# Antibody Fv variants against an integration host factor-like domain

Target, the integration host factor-like helix-two turn-helix domain-containing protein from Eggerthellaceae (the sequence may be one domain of it): MIPTLTTEQRRENLEKAKAARQRRAAILKGVADGSYTVPDVLNMAFTDDAVSRMKVFTLIKAAPGYGFARTQQTMRKLHISESRRLRGLGANQRAALVELFGGAR
Starting design, an antibody Fv with VH and VL each numbered sequentially from its first residue: VH: EVQLVQSGAEVKKPGESLKISCKASGYTSTMYVIGWVRQMPGKGLEWMGIILFFDSRPRYSPSFQGQVTISADKSISTAYLQWSSLKASDTAMYYCARADVTIGVLAYWGQGTLVTVSS VL: DIQMTQSPSSLSASVGDRVTITCQASQDDEYIYNWYQQKPGKAPKLLIYDIKNLLTGVPSRFSGSGSGTDFTLTISSLQPEDIATYYCQQMELGTYWTFGQGTKVEIK

Modelled complex:
Amino acid sequence: MIPTLTTEQRRENLEKAKAARQRRAAILKGVADGSYTVPDVLNMAFTDDAVSRMKVFTLIKAAPGYGFARTQQTMRKLHISESRRLRGLGANQRAALVELFGGAR
Amino acid sequence: EVQLVQSGAEVKKPGESLKISCKASGYTSTMYVIGWVRQMPGKGLEWMGIILFFDSRPRYSPSFQGQVTISADKSISTAYLQWSSLKASDTAMYYCARADVTIGVLAYWGQGTLVTVSS
Amino acid sequence: DIQMTQSPSSLSASVGDRVTITCQASQDDEYIYNWYQQKPGKAPKLLIYDIKNLLTGVPSRFSGSGSGTDFTLTISSLQPEDIATYYCQQMELGTYWTFGQGTKVEIK
């Protein structure tokens, strides 16, 4: 028997999903305008579930100077699947993104 | 180099409150993550939770949710672990650790704060 | 919830021996697996991150391997300074970080 959700539970789930999409969109706007770096967002993913579920492709594409083609090329060079979410990054993939987008200290 | 300096050892009685600290030095960003780890006497390491300094957003291990409060003051680069009412079973060593910016793994550890709770 | 089971819980070996510590996760998912060394009276120290990557400054006698739910830390030639308790750790971004129960390594 499949669990039955009440009308209120369905509404709460929809509101949760909307809030998550809005949160990710706000973060991506910050990436595009330079308020956040790609490494900043990787750190946000530790404590923010909505951010942790963001696609890596979407994050890179939001960075200044990155369109679809450059993002795709970058993903291939880093051996990161286009479906990969931030929570699914290996430590070497994370390190490569930090090096590429973080610059020298 | 990043250093994490924890507050000194504490001797407390059951029912008392306590707030211990972990100060990060040699770091200028507010985007870093600090985790807290408990080690009961003679026992292994237990992750308690983490916090991102930027927005003071904590995330707790289910075993510790509601048992402790993790907080931060980014103006002084300090994370805190606090109890509203200590129990004898809270007697342990408490470590803070920071995720390495590049690899995202807990690489820098404080020296530990020994908390003893006994009547 | 994720559980990490280390074996053995303790071992004794001679200087120069090959030492193997294993860790088994209860679930196979997109997790990061790390190894820590804790010497008596000291804070833990990261040795290996993401299964097989040695942290800079860690001696090459340490290595990590594994896949799925089974992971191994190997010390190819045990040295006296390697007396410590070793912990595996599973990390899932945005939810849980879980340590194994530890393996105490002693010299005969």

Every structure and every binding effect described here was computed from models; none was measured.

## CDR-H3 and CDR-L1

The first variant joined VH G104A + VL I32V. VH Gly104, in CDR-H3, lightly touched target Phe46 and Arg94, while VL Ile32, in CDR-L1, was just within reach of target Leu89 and Ala91. The variant was predicted to bind much more weakly than the starting design, which was kept. Neither new side chain had a reliable position in the model. Alanine's extra methyl may have crowded a spot that suits glycine, but the pair leaves the two mutations unseparated.

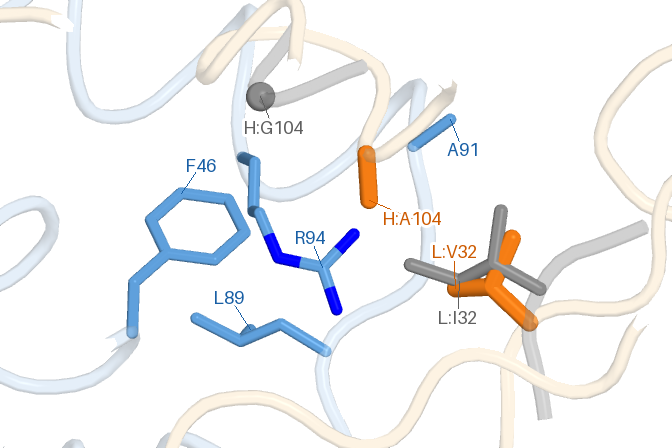
VH G104A and VL I32V near target Phe46, Leu89, Ala91 and Arg94, with the old side chains in gray, the new ones in orange and the target's residues in blue. The close-ups each come from a single predicted structure, whose polar contacts are dashed; the text counts only contacts that most of the models share.

## CDR-H2

VH F54W changed a CDR-H2 phenylalanine that rested against target Tyr36. The modelled interaction became much weaker, and the starting design stayed in place. Trp54 could not be placed with confidence. Tryptophan is also aromatic but larger, so lack of room is a plausible reason.

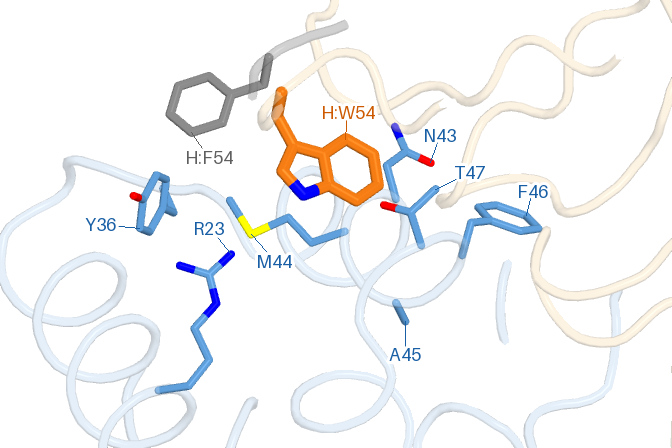
VH F54W, laid onto the earlier design's pose, with target Arg23, Tyr36, Asn43, Met44, Ala45, Phe46 and Thr47.

VH R57S came next, also in CDR-H2. Arg57 formed a salt bridge with target Asp48 and lay against target Thr47 and Asp48, though it also sat close to the like charge of target Arg23. This variant was expected to be a weaker binder, and the mutation was not kept. The model gave Ser57 no dependable contacts. Serine is uncharged and cannot replace the salt bridge, which probably outweighed any relief from the nearby arginine.

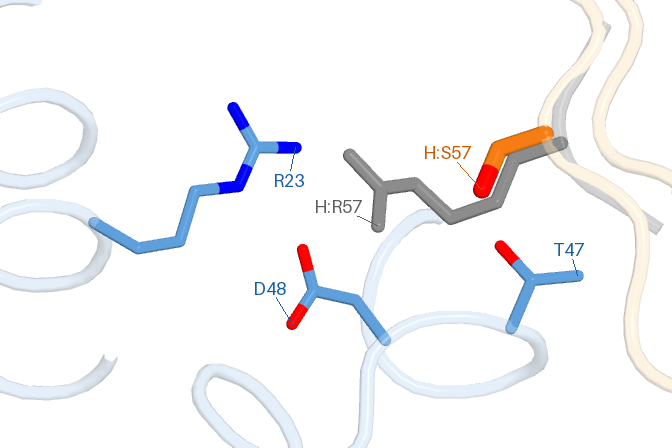
VH R57S with target Arg23, Thr47 and Asp48.

## CDR-L3 at target Arg87

VL E92Y replaced a CDR-L3 glutamate that made a salt bridge with target Arg87. The variant was predicted to bind more tightly and became the best design so far, carrying Tyr92 forward. Tyr92 lay against target Arg87 and Gly88, while VL Glu30 lost its contact with Gly88. An aromatic ring can sit well against arginine's cationic side chain, which may have more than repaid the lost salt bridge.

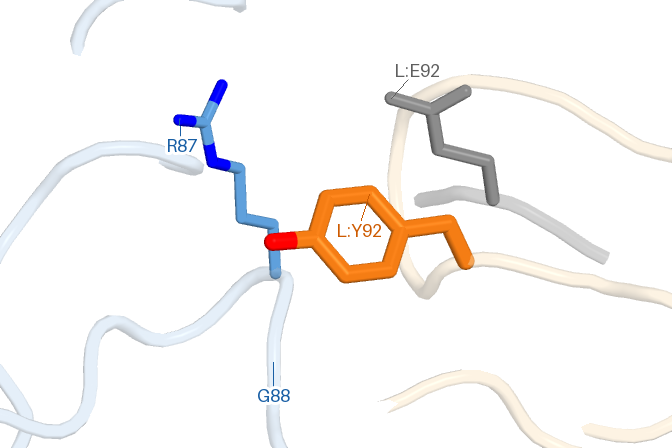
VL E92Y with target Arg87 and Gly88.

## CDR-H2 with CDR-H3

VH L52Y + VH G104A paired a CDR-H2 mutation with one in CDR-H3. Leu52 sat against target Asn43 and Met44; Gly104 lightly touched target Phe46 and Arg94. The modelled interaction was much weaker than that of the best design so far, which did not change. Neither new residue settled into a trustworthy position. Both additions bring bulk, so crowding is possible, but its source cannot be assigned from this pair.

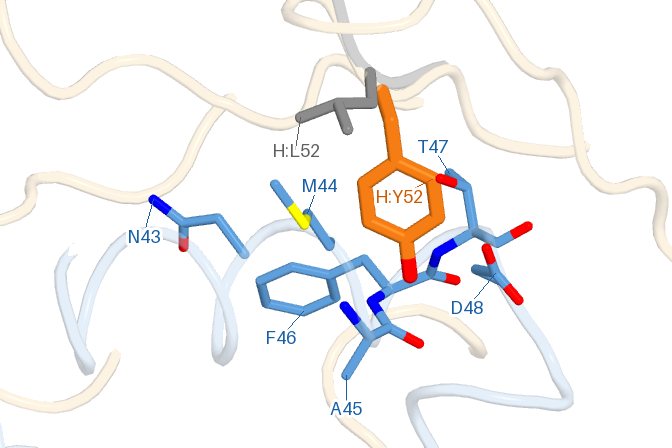
VH L52Y, laid onto the earlier design's pose, with target Asn43, Met44, Ala45, Phe46, Thr47 and Asp48.

VH L52Y + VH P58T kept the work within CDR-H2. Leu52 had the same two target neighbors, and Pro58 made only slight contact with target Thr47. This variant, too, was expected to be a much weaker binder, and neither mutation was adopted. Both new side chains were poorly defined. Tyrosine's larger, more polar side chain may suit leucine's place badly, though P58T was also present.

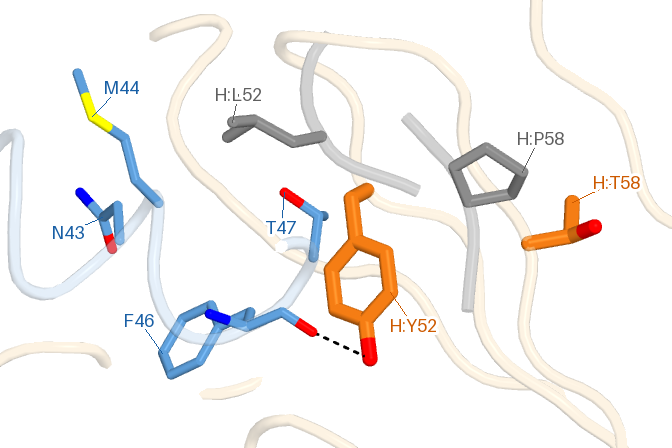
VH L52Y and P58T with target Asn43, Met44, Phe46 and Thr47.

## CDR-H3 and the light-chain loops

VH T102V + VL L93I changed CDR-H3 and CDR-L3. Thr102 paired backbone to backbone with target Ala95 and rested against it; Leu93 touched target Phe46 and Arg87 and paired with Arg87 through its backbone. The variant was predicted to bind far more weakly, so the best design so far stood. Val102 still touched Ala95 but lost the backbone pairing, a likely part of the cost. Ile93 kept its contacts and gained target Ala45. Elsewhere, VH Leu52, Arg57 and Arg59 each lost a contact, while VL Glu30 gained one with target Gly88.

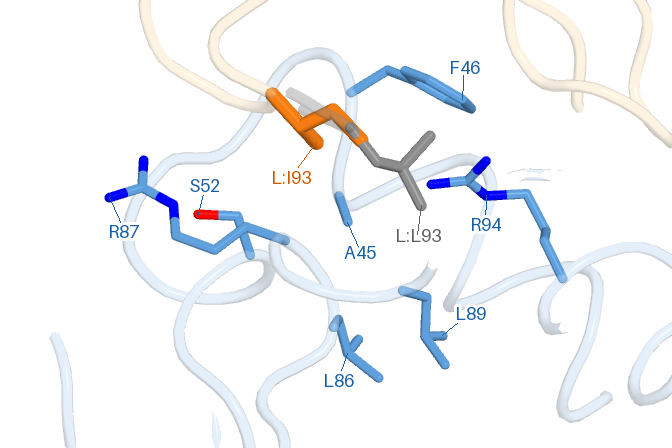
VL L93I with target Ala45, Phe46, Ser52, Leu86, Arg87, Leu89 and Arg94.

VL E30D + VL N53H altered CDR-L1 and CDR-L2. In the best design so far, Glu30 formed a salt bridge with target Arg84, and Asn53 lightly touched target Asn92. The modelled interaction weakened greatly, and both mutations were dropped. Neither replacement had a clear place at the interface. Aspartate keeps the negative charge but is shorter, so it may not have reached Arg84; the share due to N53H is unknown.

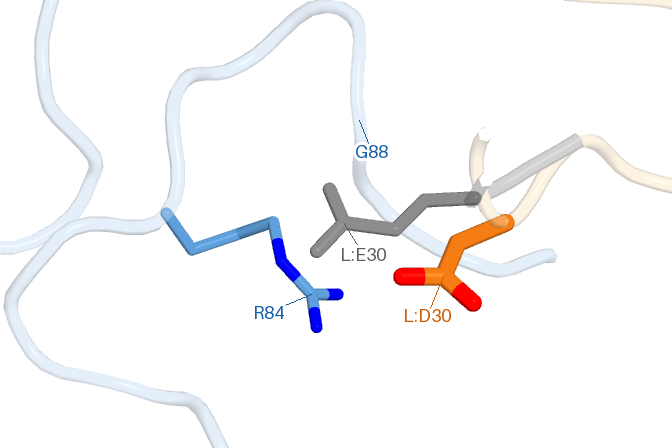
VL E30D, laid onto the earlier design's pose, with target Arg84 and Gly88.

VH D55E + VL E30D paired CDR-H2 with CDR-L1. Asp55 made a salt bridge with target Arg23, and Glu30 made one with target Arg84. The variant was expected to bind more weakly, leaving the best design so far as it was. Glu55 kept its salt bridge, but Asp30 lay against target Gly88 instead of pairing with Arg84. That lost charge pair may have contributed, as may VH Arg57's lost contacts with target Thr47 and Asp48. New hydrogen bonds from VH Arg59 and VL Gly94 did not offset the overall loss.

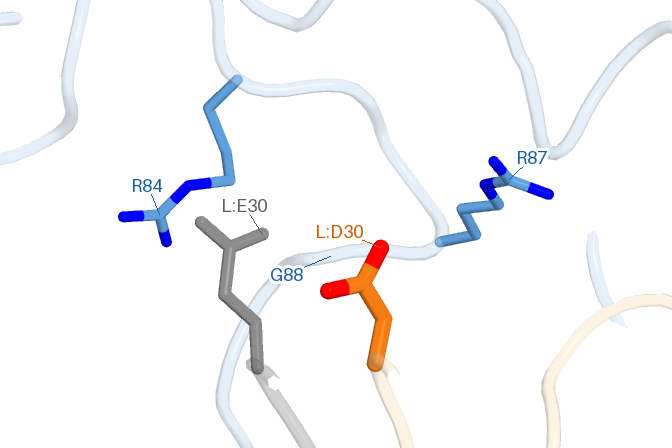
VL E30D with target Arg84, Arg87 and Gly88.

## CDR-H3 near target Phe46 and Ala95

VH A99Y + VH I103L changed two CDR-H3 positions. Ala99 sat against target Phe46, and Ile103 lightly touched target Ala91, Arg94 and Ala95. The prediction was much weaker binding, and neither mutation was carried forward. The model did not place either side chain reliably. Tyrosine is far larger than alanine and may not have fitted beside Phe46, although I103L could also have contributed.

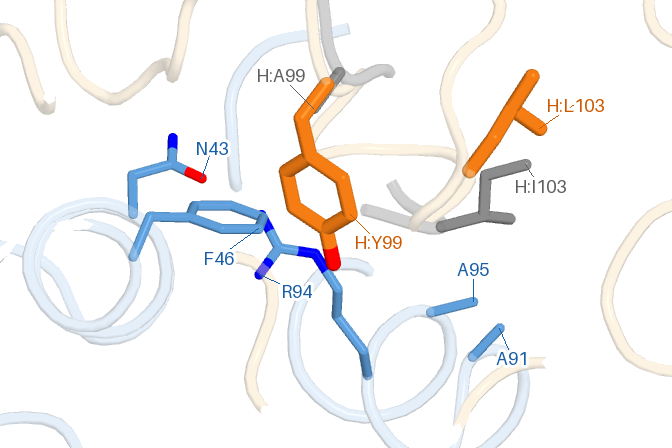
VH A99Y and I103L, laid onto the earlier design's pose, with target Asn43, Phe46, Ala91, Arg94 and Ala95.

VH L52I + VH I103P combined CDR-H2 and CDR-H3. Leu52 rested against target Asn43 and Met44, while Ile103 had its light contacts with target Ala91, Arg94 and Ala95. The modelled interaction was weaker, so the best design so far was retained. The binder took a different pose: Ile52 met target Phe46, and Pro103 had no lasting target contact. Proline restricts the backbone and may have disturbed CDR-H3, but the effects of the two mutations remain mixed.

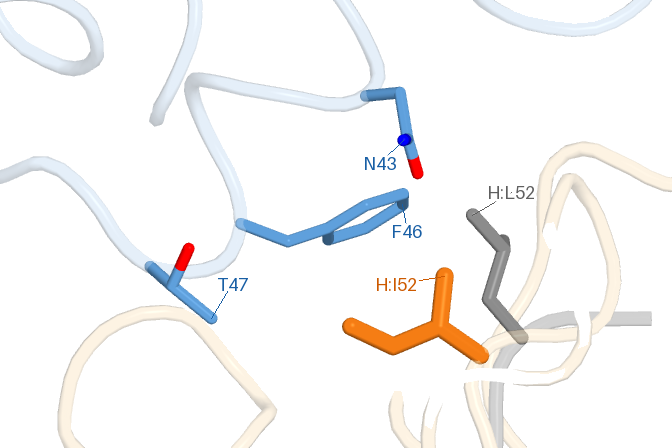
VH L52I with target Asn43, Phe46 and Thr47, with the old binder laid onto the new pose.

## The VL framework contact

VL Y49D replaced a framework tyrosine that sat against target Ala91. It was predicted to bind much more weakly and was not adopted. Asp49 touched target Gly90 and Ala91, and its side chain hydrogen-bonded to the backbones of target Ala91 and Asn92. Yet VH Leu52 lost target Asn43 and Met44, and VH Phe54 lost target Tyr36. A small charged group probably could not replace the tyrosine's broad aromatic surface, even with new hydrogen bonds.

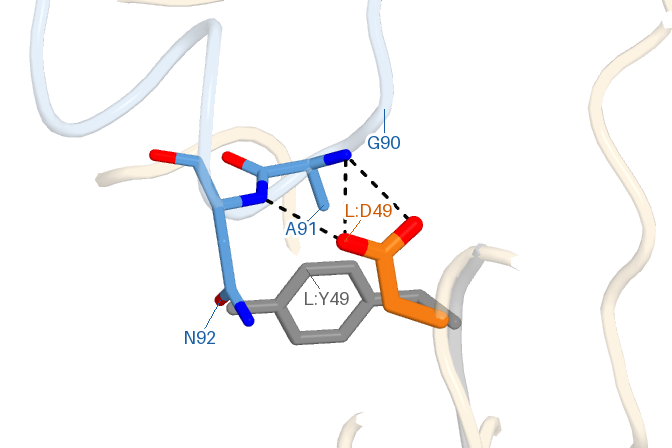
VL Y49D with target Gly90, Ala91 and Asn92, with the old binder laid onto the new pose.

## Single positions in CDR-H2 and CDR-H3

VH L52Y was also modelled alone, replacing the leucine against target Asn43 and Met44. The result was a much weaker predicted interaction, with the best design so far unchanged. Tyr52 had no well-defined contacts. Since no other mutation was present, the loss belongs to L52Y, and its greater size and polarity are the likely problem.

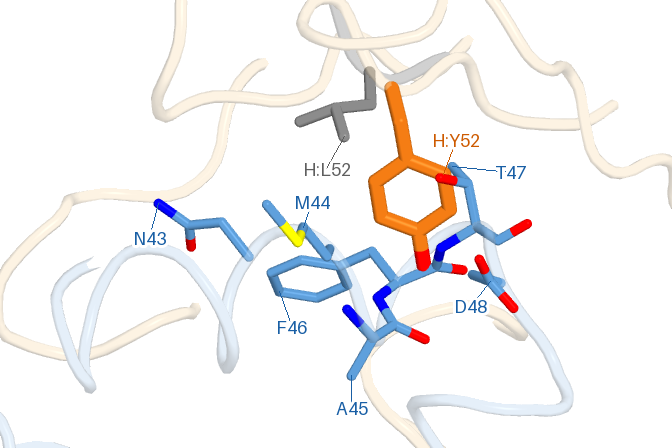
VH L52Y alone, laid onto the earlier design's pose, with target Asn43, Met44, Ala45, Phe46, Thr47 and Asp48.

VH T102V likewise stood alone, at the CDR-H3 threonine that paired with and rested against target Ala95. This variant was expected to be a far weaker binder, and Thr102 stayed. No reliable placement emerged for Val102. Valine has a similar size but lacks the hydroxyl, so the loss of polarity may matter here.

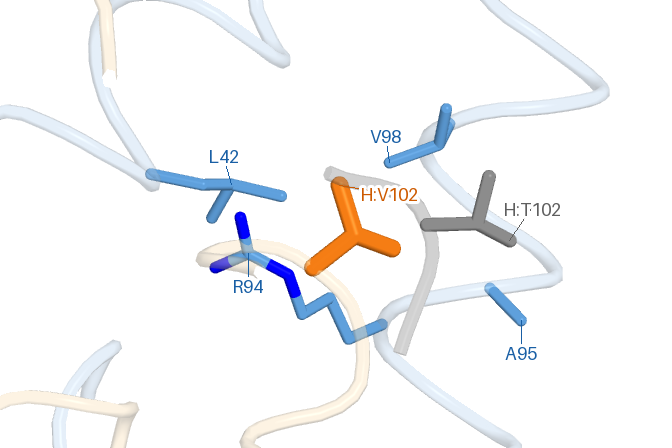
VH T102V, laid onto the earlier design's pose, with target Leu42, Arg94, Ala95 and Val98.

## CDR-H2 and CDR-H3 together

VH P58T + VH V101A changed one residue in each loop. Pro58 touched target Thr47 only lightly, and Val101 used its backbone to hydrogen-bond to target Arg94. The variant was predicted to bind more tightly, and both mutations entered the best design so far. Thr58 kept the slight contact and Ala101 the backbone hydrogen bond, while VH Arg57 and Arg59 lost contact with Thr47. These contacts do not explain the gain or divide it between the mutations.

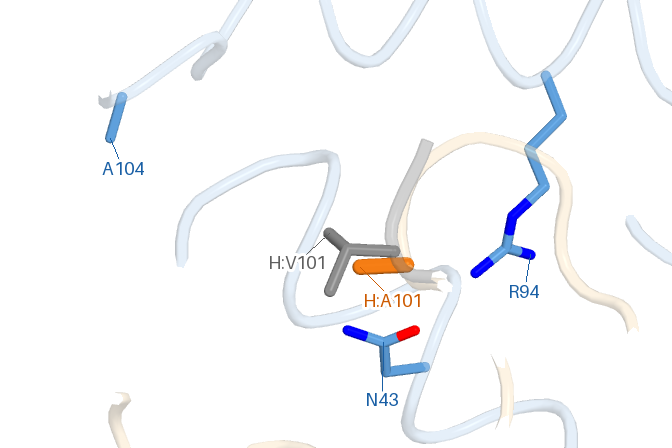
VH V101A with target Asn43, Arg94 and Ala104.

VH A99L + VH G104A returned to CDR-H3. Ala99 lay against target Phe46, and Gly104 lightly touched target Phe46 and Arg94. Modelled binding became weaker, and the best design so far was unchanged. Leu99 still met Phe46, Ala104 touched Phe46 and Arg94 more fully, and VH Phe54 gained target Met44. More contact did not bring a better prediction; added bulk may have strained the fit.

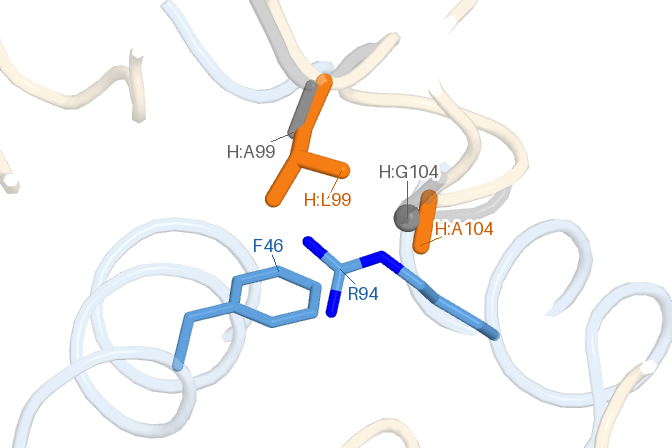
VH A99L and G104A with target Phe46 and Arg94.

## CDR-H1, CDR-L3 and the remaining edges

VH M31S + VL W97F changed CDR-H1 and CDR-L3. Met31 sat against target Asp40 and Met44 and hydrogen-bonded to target Asn43 through its backbone; Trp97 rested on target Phe46. The modelled interaction grew stronger, so both mutations were carried forward. Ser31's side chain hydrogen-bonded to the backbone of target Arg105, and Phe97 kept the contact with Phe46. VH Val33, VH Phe54 and VL Gly94 also gained contacts, while VH Leu52 lost target Thr47. Serine's polarity may have helped, but the gain belongs to the pair.

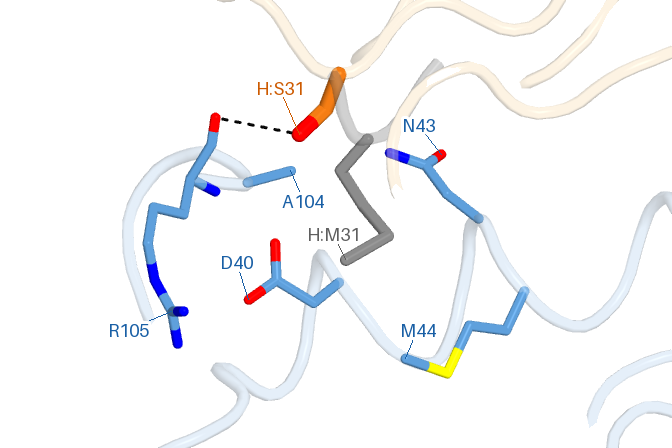
VH M31S with target Asp40, Asn43, Met44, Ala104 and Arg105.

VH R57G + VL N53H changed CDR-H2 and CDR-L2. Arg57 made its salt bridge with target Asp48 while lying against the like-charged target Arg23; Asn53 hydrogen-bonded to target Asn92. Predicted binding was about the same, and the best design so far was kept. Gly57 and His53 made only slight contacts, with target Thr47 and Asn92 respectively. A new backbone pairing between VH Thr30 and target Arg105, and a contact from VH Ile50 to target Thr47, may have balanced the losses.

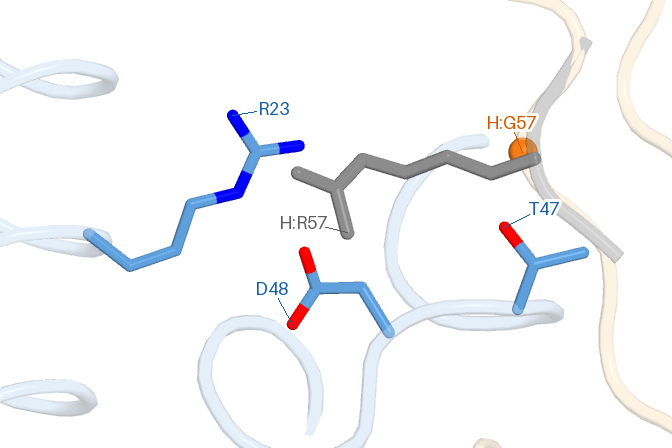
VH R57G with target Arg23, Thr47 and Asp48.

## The final design

The overall best design carries VH M31S, P58T and V101A with VL E92Y and W97F, and is predicted to bind far more tightly than the starting design.

Final design, VH and VL: VH: EVQLVQSGAEVKKPGESLKISCKASGYTSTSYVIGWVRQMPGKGLEWMGIILFFDSRTRYSPSFQGQVTISADKSISTAYLQWSSLKASDTAMYYCARADATIGVLAYWGQGTLVTVSS VL: DIQMTQSPSSLSASVGDRVTITCQASQDDEYIYNWYQQKPGKAPKLLIYDIKNLLTGVPSRFSGSGSGTDFTLTISSLQPEDIATYYCQQMYLGTYFTFGQGTKVEIK

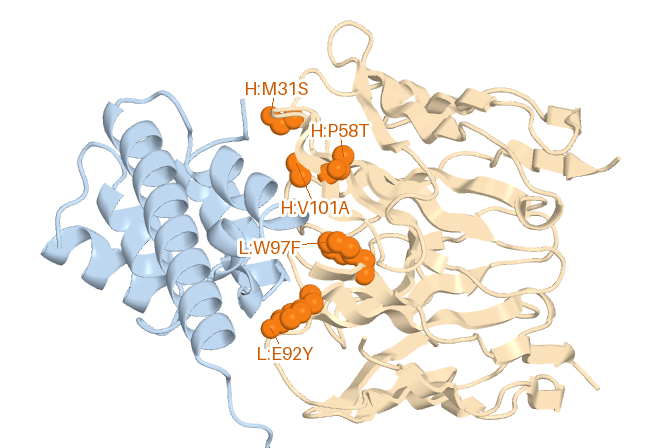
The whole final complex, with the target in pale blue, the binder in pale orange and the side chains that differ from the start as orange spheres.

## What this target wants from a binder

The predictions favor a close-fitting, largely hydrophobic center around target Phe46, bordered by polar and charged contacts. VH Val33, Ile50 and Ala99 meet Phe46 alongside VL Met91, Leu93 and Phe97. Position 99 seems to want a small side chain, since leucine and tyrosine appeared only in weaker pairs. VL 97 accepted either aromatic residue, Trp or Phe.

In CDR-H2, the predictions favor leucine at VH 52 and clearly disfavor tyrosine; isoleucine was seen only in a weaker pair. VH 54 suits phenylalanine better than tryptophan. Arginine at VH 57 can pair with target Asp48, and serine weakened the starting design, but glycine in a later pair left the prediction about level, so its value may depend on its surroundings.

In CDR-H3, threonine at VH 102 is strongly favored over valine beside target Ala95. Glycine at VH 104 looks prudent: all three pairs with alanine were weaker, though alanine was never tried alone there.

On the light chain, the predictions favor tyrosine at VL 49 against target Ala91, not aspartate, and tyrosine over glutamate at VL 92 beside target Arg87. Glutamate at VL 30 is the safer choice, as both pairs containing aspartate were weaker. Serine at VH 31, threonine at VH 58 and alanine at VH 101 belong to improved pairs, so their separate worth remains open.